# A helical minibinder against a DUF433 domain-containing protein

The starting design was a 70-residue minibinder that laid its three helices against a DUF433 domain-containing protein from a Caldilineaceae bacterium. All structures and binding changes described here were predicted by computation, and none was observed in an experiment.

Target sequence: MSIKPYKIIETAIGPMISESRTSVYDVLISQQEGEEFDSICVIHNLRPLQVRVALEYIEAHRAELEAELPGILARKAENERYHRAIAAERAQRPVVMTPARHAFYELLAKRREGNGPNGPYHPG

Starting binder sequence: MSEEELEEMLRFMEEAVRMYPDSDEIARVSVQVIQAAEAGDAKMARTLFRRVKYLRKLEFERLEREGRGQ

Modelled complex:
Amino acid sequence: MSIKPYKIIETAIGPMISESRTSVYDVLISQQEGEEFDSICVIHNLRPLQVRVALEYIEAHRAELEAELPGILARKAENERYHRAIAAERAQRPVVMTPARHAFYELLAKRREGNGPNGPYHPG
Amino acid sequence: MSEEELEEMLRFMEEAVRMYPDSDEIARVSVQVIQAAEAGDAKMARTLFRRVKYLRKLEFERLEREGRGQ
Repeated sequence: MSIKPYKIIETAIGPMISESRTSVYDVLISQQEGEEFDSICVIHNLRPLQVRVALEYIEAHRAELEAELPGILARKAENERYHRAIAAERAQRPVVMTPARHAFYELLAKRREGNGPNGPYHPG
Repeated sequence: MSEEELEEMLRFMEEAVRMYPDSDEIARVSVQVIQAAEAGDAKMARTLFRRVKYLRKLEFERLEREGRGQ
């Protein structure tokens, strides 16, 4: 039987997964959206044992967590609005064009040219 | 995946890449989203897009801490 090096930490804003910045609610949302175990690891950058601990906690507390989820989502939406205001200011800053950013903008531009009225992607 | 859904993802990712000029990870994963969508792997594209949302959240939290005069 292995030792569980991870745990759920109760905080004022809800249960959090140890050694991460991810809440149990973040995992619950992914689960409700149909994400499988390995996908949850990828989405939240969590180790398998972190996800296992979170899923065990969810199973044990599901009714309570699901009852609280609407309030959690409302807070996330409020944070998103504040976040977008800061983002608008930062979007005006000079940008260092790294290879990753260059690749992203090239793909975005190609897709939008190709997705015009007669683009080759799914003309359907 | 509908074209409407993909276009909303693209707008989000473009905004996120612009918002966080100091982070390459958002751009790198956003490239993976587009590539997965173009390969027809809608499930992978959606999974990776949710990772972009997570990365944006982390960058937001970092900037919020710094903006509090830390």

Binder helices 1 and 2 lay along the target helix bearing F104, L107 and L108, covering it with L10, M13, V17, V31 and I34. At one end, binder E3, E7 and E14 paired with target R111 or R112, and at the other, binder D24 hydrogen-bonded to target T98. Helix 3 crossed a second target surface, around T22 and V42 to H44, and also reached target E80 and H83. Each mutant was made from the best design so far, called the incumbent, and all mutations were in the binder.

## The contact faces of helices 1 and 3

The predicted annotation for mutant 1, M to Q at position 13, was affinity-neutral. Glutamine rested against target F104 as methionine had, which suggested that a polar side chain of similar length could serve there. The starting design remained the incumbent.

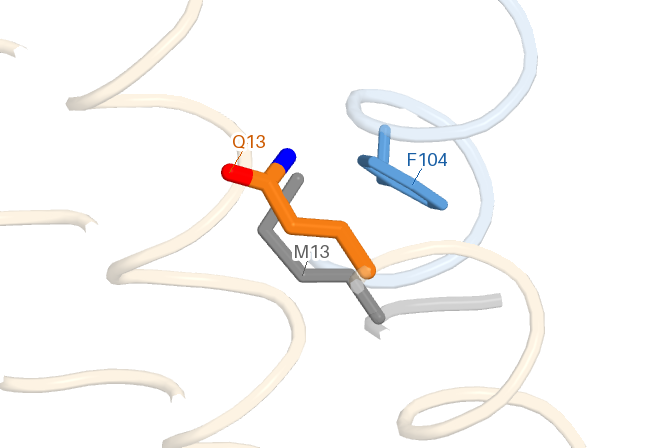
M to Q at position 13 beside target F104, with the old side chain gray, the new one orange and target residues blue. Only one of the repeated predictions is pictured each time, with dashes for its possible hydrogen bonds; a bond that most other predictions lack is treated as absent in the text.

Mutant 2 combined L to M at position 6, M to Q at 19, E to M at 38 and Y to F at 54, and was a large predicted gain for binding. Binder Y54 had hydrogen-bonded to target T22 and the H44 backbone, whereas phenylalanine, lacking the hydroxyl, packed against target T22, D26, I43 and H44. Binder M6 kept the contact with target R111, M38 met target K110, and Q19 gave up packing on target H83 and only grazed A87. This comparison alone could not divide the credit. All four mutations were carried into the new incumbent.

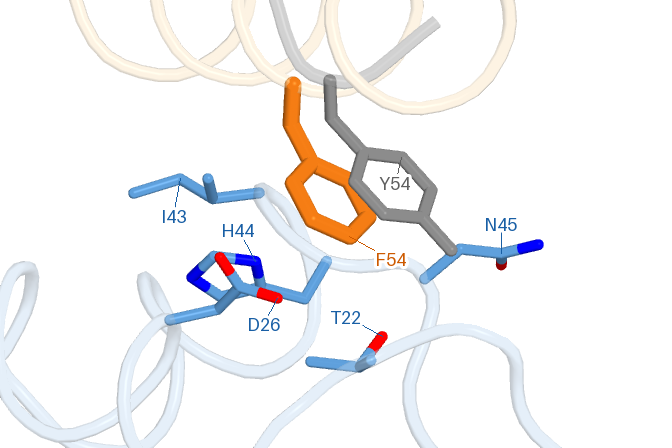
Y to F at position 54, among target T22, D26, I43, H44 and N45.

For mutant 3 (R to E at position 11, V to G at 17, D to V at 24 and F to Y at 54), the computed affinity annotation was a steep decline from the incumbent. No reliable bound structure emerged, so only the old contacts offered clues. Binder V17 had nestled against target R101, F104 and Y105, a space glycine cannot fill. Valine likewise cannot reproduce the hydrogen bond to target T98 or the salt bridge to R101 made by binder D24.

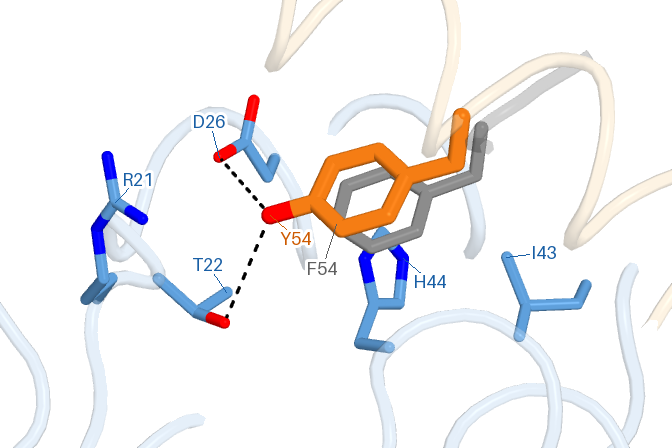
F to Y at position 54, with target R21, T22, D26, I43 and H44.

In mutant 4, the predicted consequence of M to L at position 6, Q to R at 19, D to N at 24 and F to Y at 54 was greatly weakened binding. Its placement on the target was uncertain. Asparagine removed the charge that had paired with target R101, and tyrosine returned a hydroxyl to the ring that had lain against target T22, but neither effect was isolated.

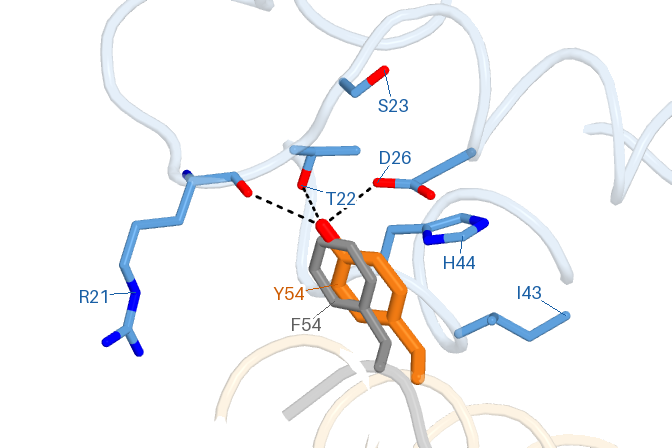
F to Y at position 54, near target T22, S23, D26 and H44.

In mutant 5, carrying M to P at position 6, L to R at 48, R to L at 56 and R to Q at 62, modelled recognition of the target was poorer. Binder L56 lost the arginine's salt bridge to target E80 and found no lasting partner. Binder P6 met target Y121 instead of R111, and proline may also have disturbed helix 1. Positions 48 and 62 stayed at the margin of the interface.

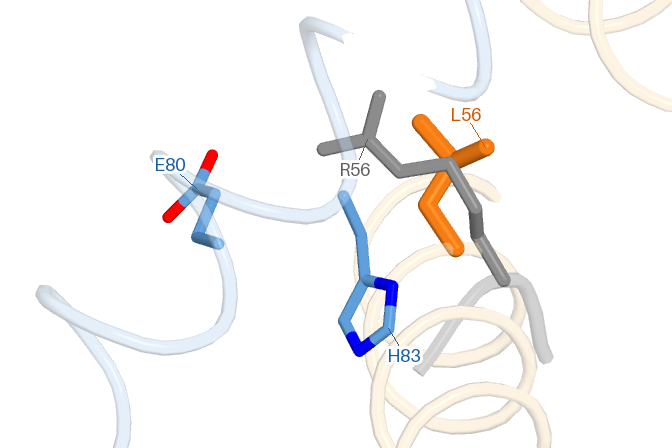
R to L at position 56, opposite target E80 and H83.

## Around the turn into helix 2

The predicted annotation for mutant 6, D to M at position 24, was strongly affinity-reducing. Aspartate had hydrogen-bonded to target T98 and paired with R101, while methionine merely brushed target A100. Backbone hydrogen bonds from binder Y20 and S23 to target R101 also disappeared. In this incumbent, the aspartate apparently helped hold the neighbouring loop against the target.

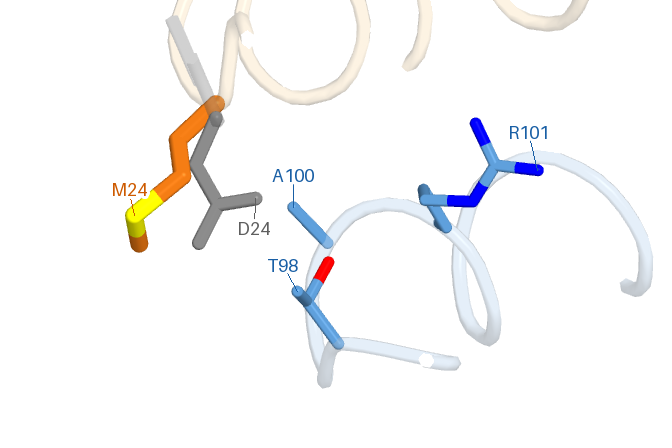
D to M at position 24, with target T98, A100 and R101.

Mutant 7, with E to S at position 3, L to S at 10, D to V at 24 and R to Y at 50, was a large predicted loss for binding. The complex could not be modelled with confidence. The mutations removed the charges that had paired with target R111, R101 and E35, along with a leucine that had covered target L108, and any of these could have contributed.

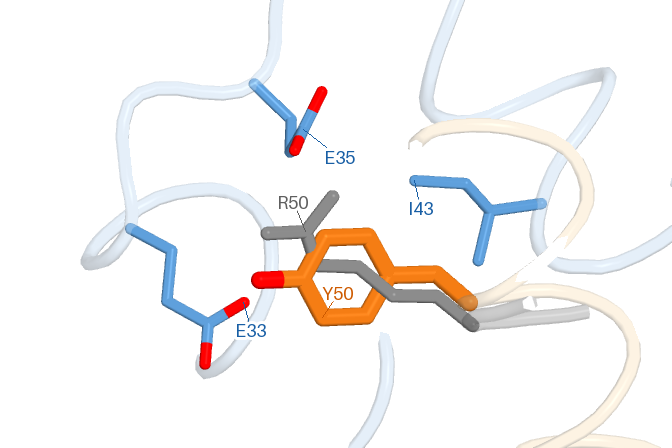
R to Y at position 50, beside target E33, E35 and I43.

For mutant 8 (Q to R at position 19), the computed affinity annotation was a sharp decline from the incumbent. Glutamine had hardly reached target A87. Arginine packed against target A91 but brought its positive charge close to target R84, and binder Y20, S23 and D24 lost their polar links to target R101. Repulsion may have shifted the whole turn, showing how a lightly engaged position could still do harm.

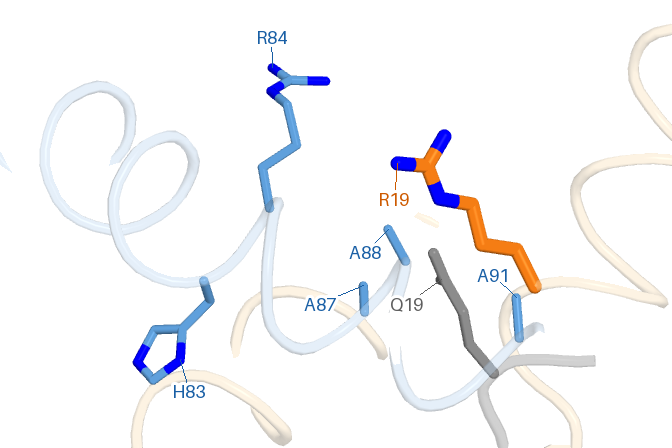
Q to R at position 19, facing target H83, R84, A87 and A91.

## The middle of helix 3 and the outlying salt bridges

In mutant 9, the predicted consequence of F to Y at position 54 alone was greatly weakened binding. Tyrosine regained its hydrogen bond to target T22 and still lay against H44, but lost the packing on target T22, D26 and I43. A hydroxyl needs room and must shed water on burial, and here the hydrogen bond apparently did not repay those costs. This reversal supported a substantial role for phenylalanine in mutant 2.

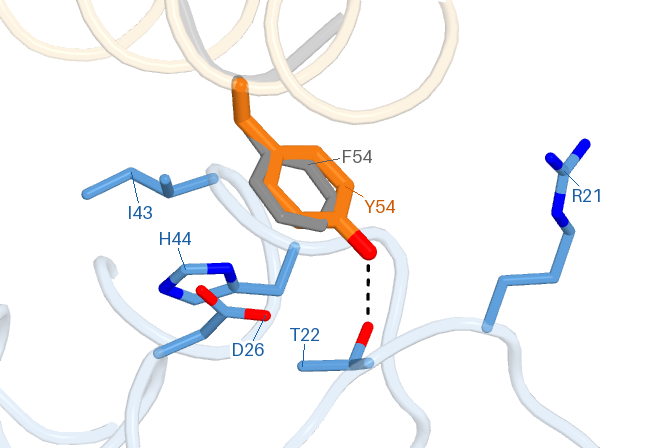
F to Y at position 54, surrounded by target R21, T22, D26, I43 and H44.

In mutant 10, carrying M to L at position 13, Q to E at 19, F to Y at 54 and R to A at 56, modelled recognition of the target was far poorer. No dependable binding arrangement was found. Alanine could not keep the salt bridge to target E80, but the tyrosine had already been costly alone, so little could be concluded about the other mutations.

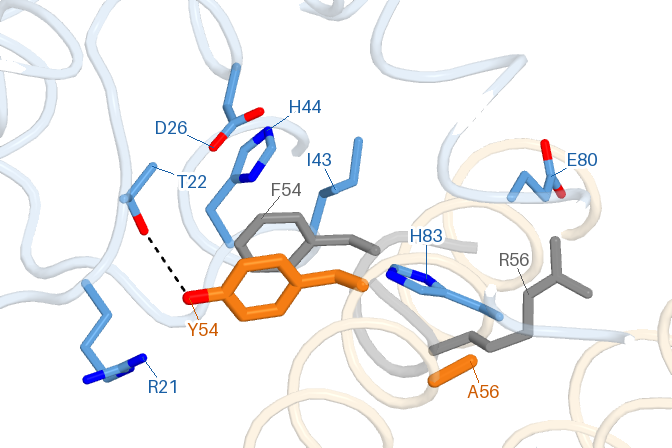
F to Y at position 54 and R to A at 56, with target T22, H44, E80 and H83.

The predicted annotation for mutant 11, E to S at position 3, E to K at 7, L to F at 10 and A to S at 27, was affinity-reducing. The salt bridges from binder positions 3 and 7 to target R111 and R112 vanished. Binder F10 still covered target L108, while S27 kept target A100 but lost R101, which also lost its hydrogen bonds to the binder backbone. Looser engagement of these arginines was a plausible cause.

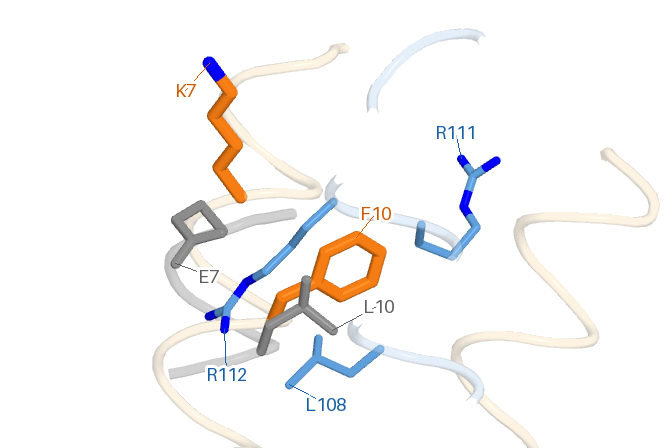
L to F at position 10 and E to K at 7, beside target L108, R111 and R112.

Mutant 12, with R to P at position 11, L to H at 48, R to E at 50 and L to I at 58, was a predicted loss for binding. Binder R50 had paired with target E35, whereas glutamate faced the like charges of target E33 and E35. Binder I58 largely withdrew from target R21, and P11 and H48 made no stable contact. Both charge repulsion and a proline within helix 1 were likely liabilities.

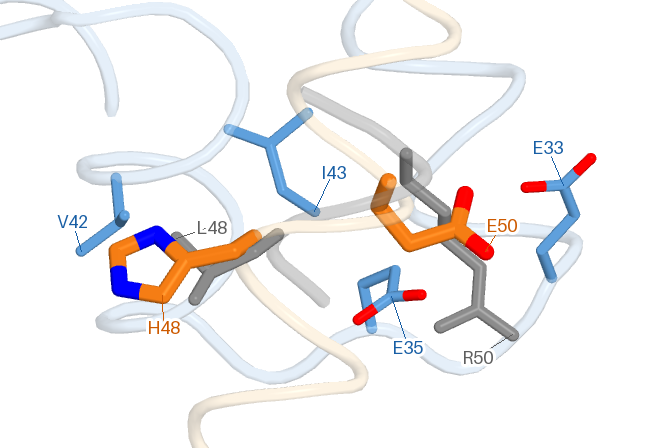
R to E at position 50 and L to H at 48, with target E33, E35, V42 and I43.

For mutant 13 (Q to E at position 19, D to E at 24, F to Y at 54 and L to R at 63), the computed affinity annotation was a large decline from the incumbent. The binder could not be placed reliably. Its L63 had leaned on target R90, where another arginine might be repelled, although the tyrosine alone could have accounted for a large decline.

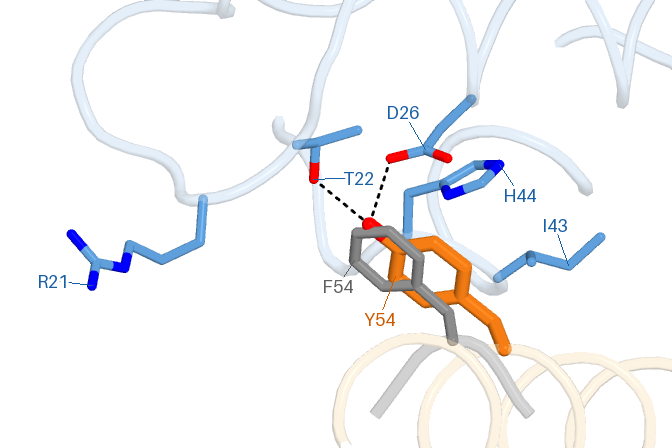
F to Y at position 54, shown with target R21, T22, D26, I43 and H44.

## The packing surfaces and the first loop

In mutant 14, the predicted consequence of E to M at position 14, V to W at 17, T to Y at 47 and R to E at 62 was much weaker binding, with no trustworthy bound structure. Binder V17 had fitted against target R101, F104 and Y105, and binder T47 against target S39 and V42, so large rings may have crowded both sites. Methionine also lacked the charge that had paired binder E14 with target R112.

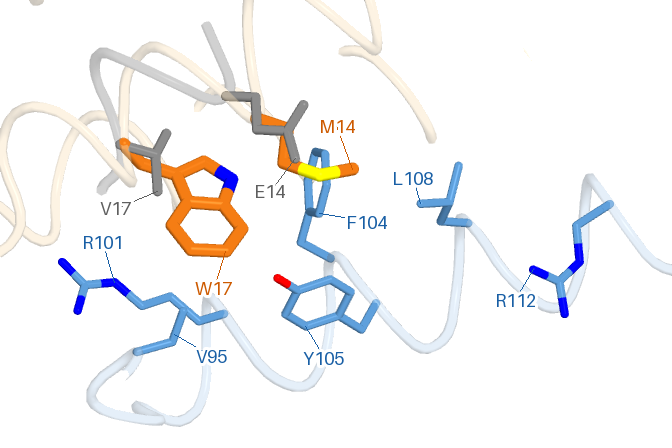
V to W at position 17 and E to M at 14, near target R101, F104, Y105, L108 and R112.

In mutant 15, carrying M to Y at position 13, D to Y at 24, T to S at 47 and R to Y at 65, modelled recognition of the target was much poorer. The new contacts were too uncertain to read. The mutations altered side chains that had met target F104, T98, R101, S39 and V42, leaving no single one to blame.

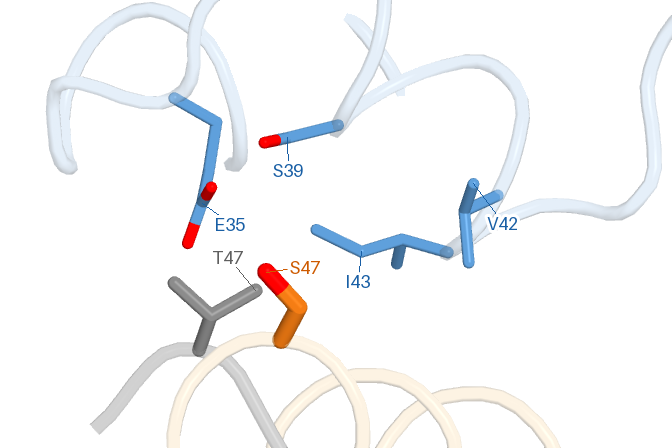
T to S at position 47, beside target E35, S39, V42 and I43.

The predicted annotation for mutant 16, Y to F at position 20, was affinity-enhancing. This loop residue kept its backbone hydrogen bond to target R101, so its own contacts did not explain the result. On binder helix 3, L48 settled against target V42, L63 met target H83, and F60 gained a backbone hydrogen bond to target N79, perhaps through a small change in seating. This mutant became the incumbent.

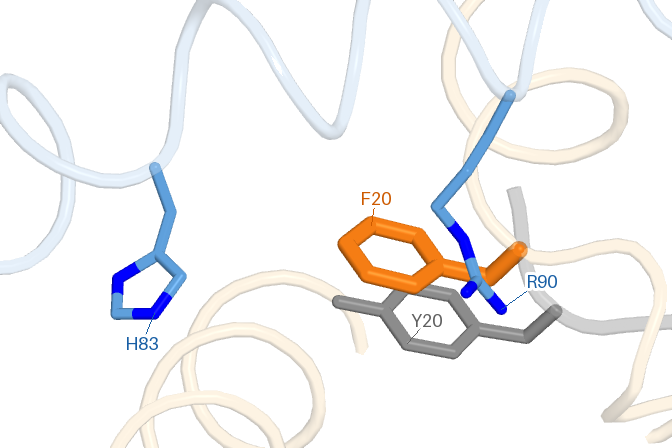
Y to F at position 20, with target H83 and R90.

Mutant 17, with E to S at position 7, I to K at 34, T to R at 47 and R to Y at 51, was a large predicted loss for binding. No convincing complex emerged. Binder I34 had packed against target F104 and L107, and binder T47 against target S39, V42 and I43, largely nonpolar settings that probably disfavored long, charged side chains. Serine also removed an acid that had paired with target R112, and tyrosine replaced an arginine lying on target I43 and N45.

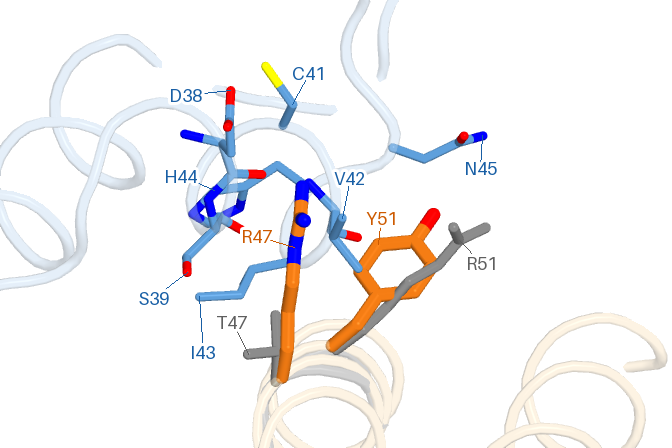
R to Y at position 51 and T to R at 47, laid onto the earlier design's pose near target S39, V42, I43 and N45.

## The tips of helices 2 and 3

For mutant 18 (D to E at position 24, R to Q at 28, R to E at 56 and G to R at 67), the computed affinity annotation was an improvement over the incumbent. Binder E24 kept the hydrogen bond to target T98 without the R101 salt bridge, and Q28 still only skimmed target A100. Binder R56 no longer had a steady partner in the incumbent, whereas E56 paired with target R84, despite lying near target E80. Binder R67 added packing on target Y82, and binder E64 gained a hydrogen bond to target H83. The new helix 3 contacts may have helped, though no mutation was isolated. All four were carried forward.

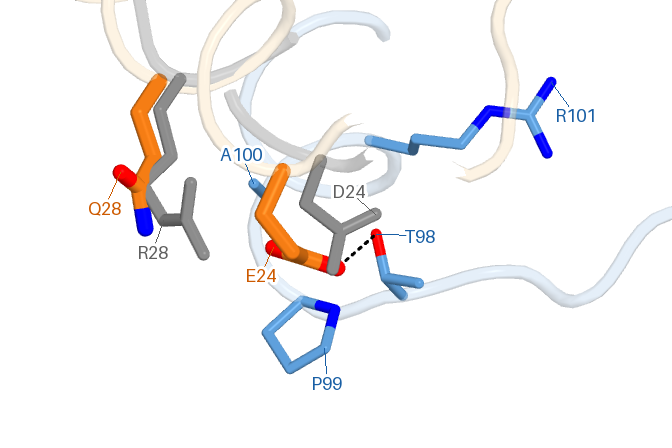
D to E at position 24 and R to Q at 28, with target T98, P99, A100 and R101.

In mutant 19, the predicted consequence of E to Y at position 24 was preserved binding. Tyrosine lost the hydrogen bond to target T98 but still packed against it, so an acid was evidently dispensable in this background. Methionine in mutant 6 had lost that packing too, which might explain the contrast, as might the different parent design. The incumbent was retained.

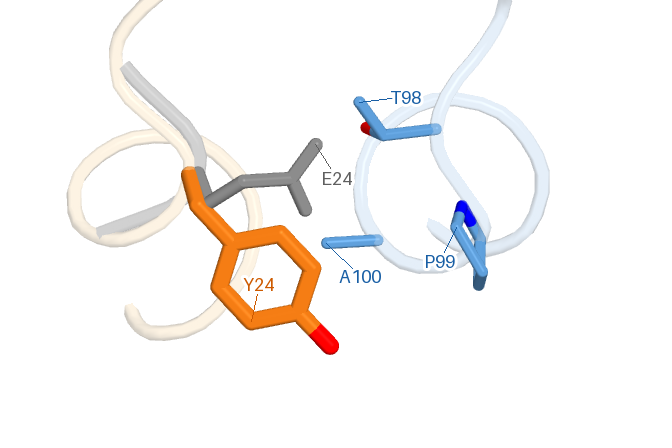
E to Y at position 24, beside target T98, P99 and A100.

## The interface as a whole

Mutant 18 was the best design overall, with a confidently modelled interface and far better predicted binding than the start. It differed from the starting binder in having M6, Q19, F20, E24, Q28, M38, F54, E56 and R67.

Final binder sequence: MSEEEMEEMLRFMEEAVRQFPDSEEIAQVSVQVIQAAMAGDAKMARTLFRRVKFLEKLEFERLERERRGQ

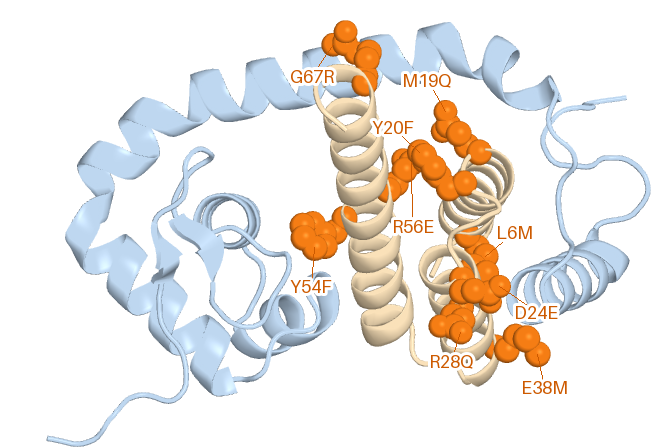
The final complex, with the target pale blue, the binder pale orange and side chains that differ from the start as orange spheres.

The predictions most clearly favored phenylalanine over tyrosine at binder position 54, against target T22, D26 and H44, and also at loop position 20. The best design kept nonpolar side chains at binder positions 10, 13, 17, 31 and 34 over the target's F104 helix, although position 13 accepted glutamine. At position 24, the predictions seemed to favor continued contact with target T98, which aspartate, glutamate and, in the final background, tyrosine all supplied.

Around this packing, the favored design largely complemented the target's charges: binder E7 and E14 met target R112, binder R50 met target E35, and binder E56 met target R84, where an arginine had earlier used target E80. Single mutations argued against tyrosine at 54, arginine at 19 and methionine at 24. With less certainty, because the mutations came in groups, the predictions also disfavored proline in helix 1, glycine or tryptophan at 17, lysine at 34, bulky residues at 47 and an acid at 50.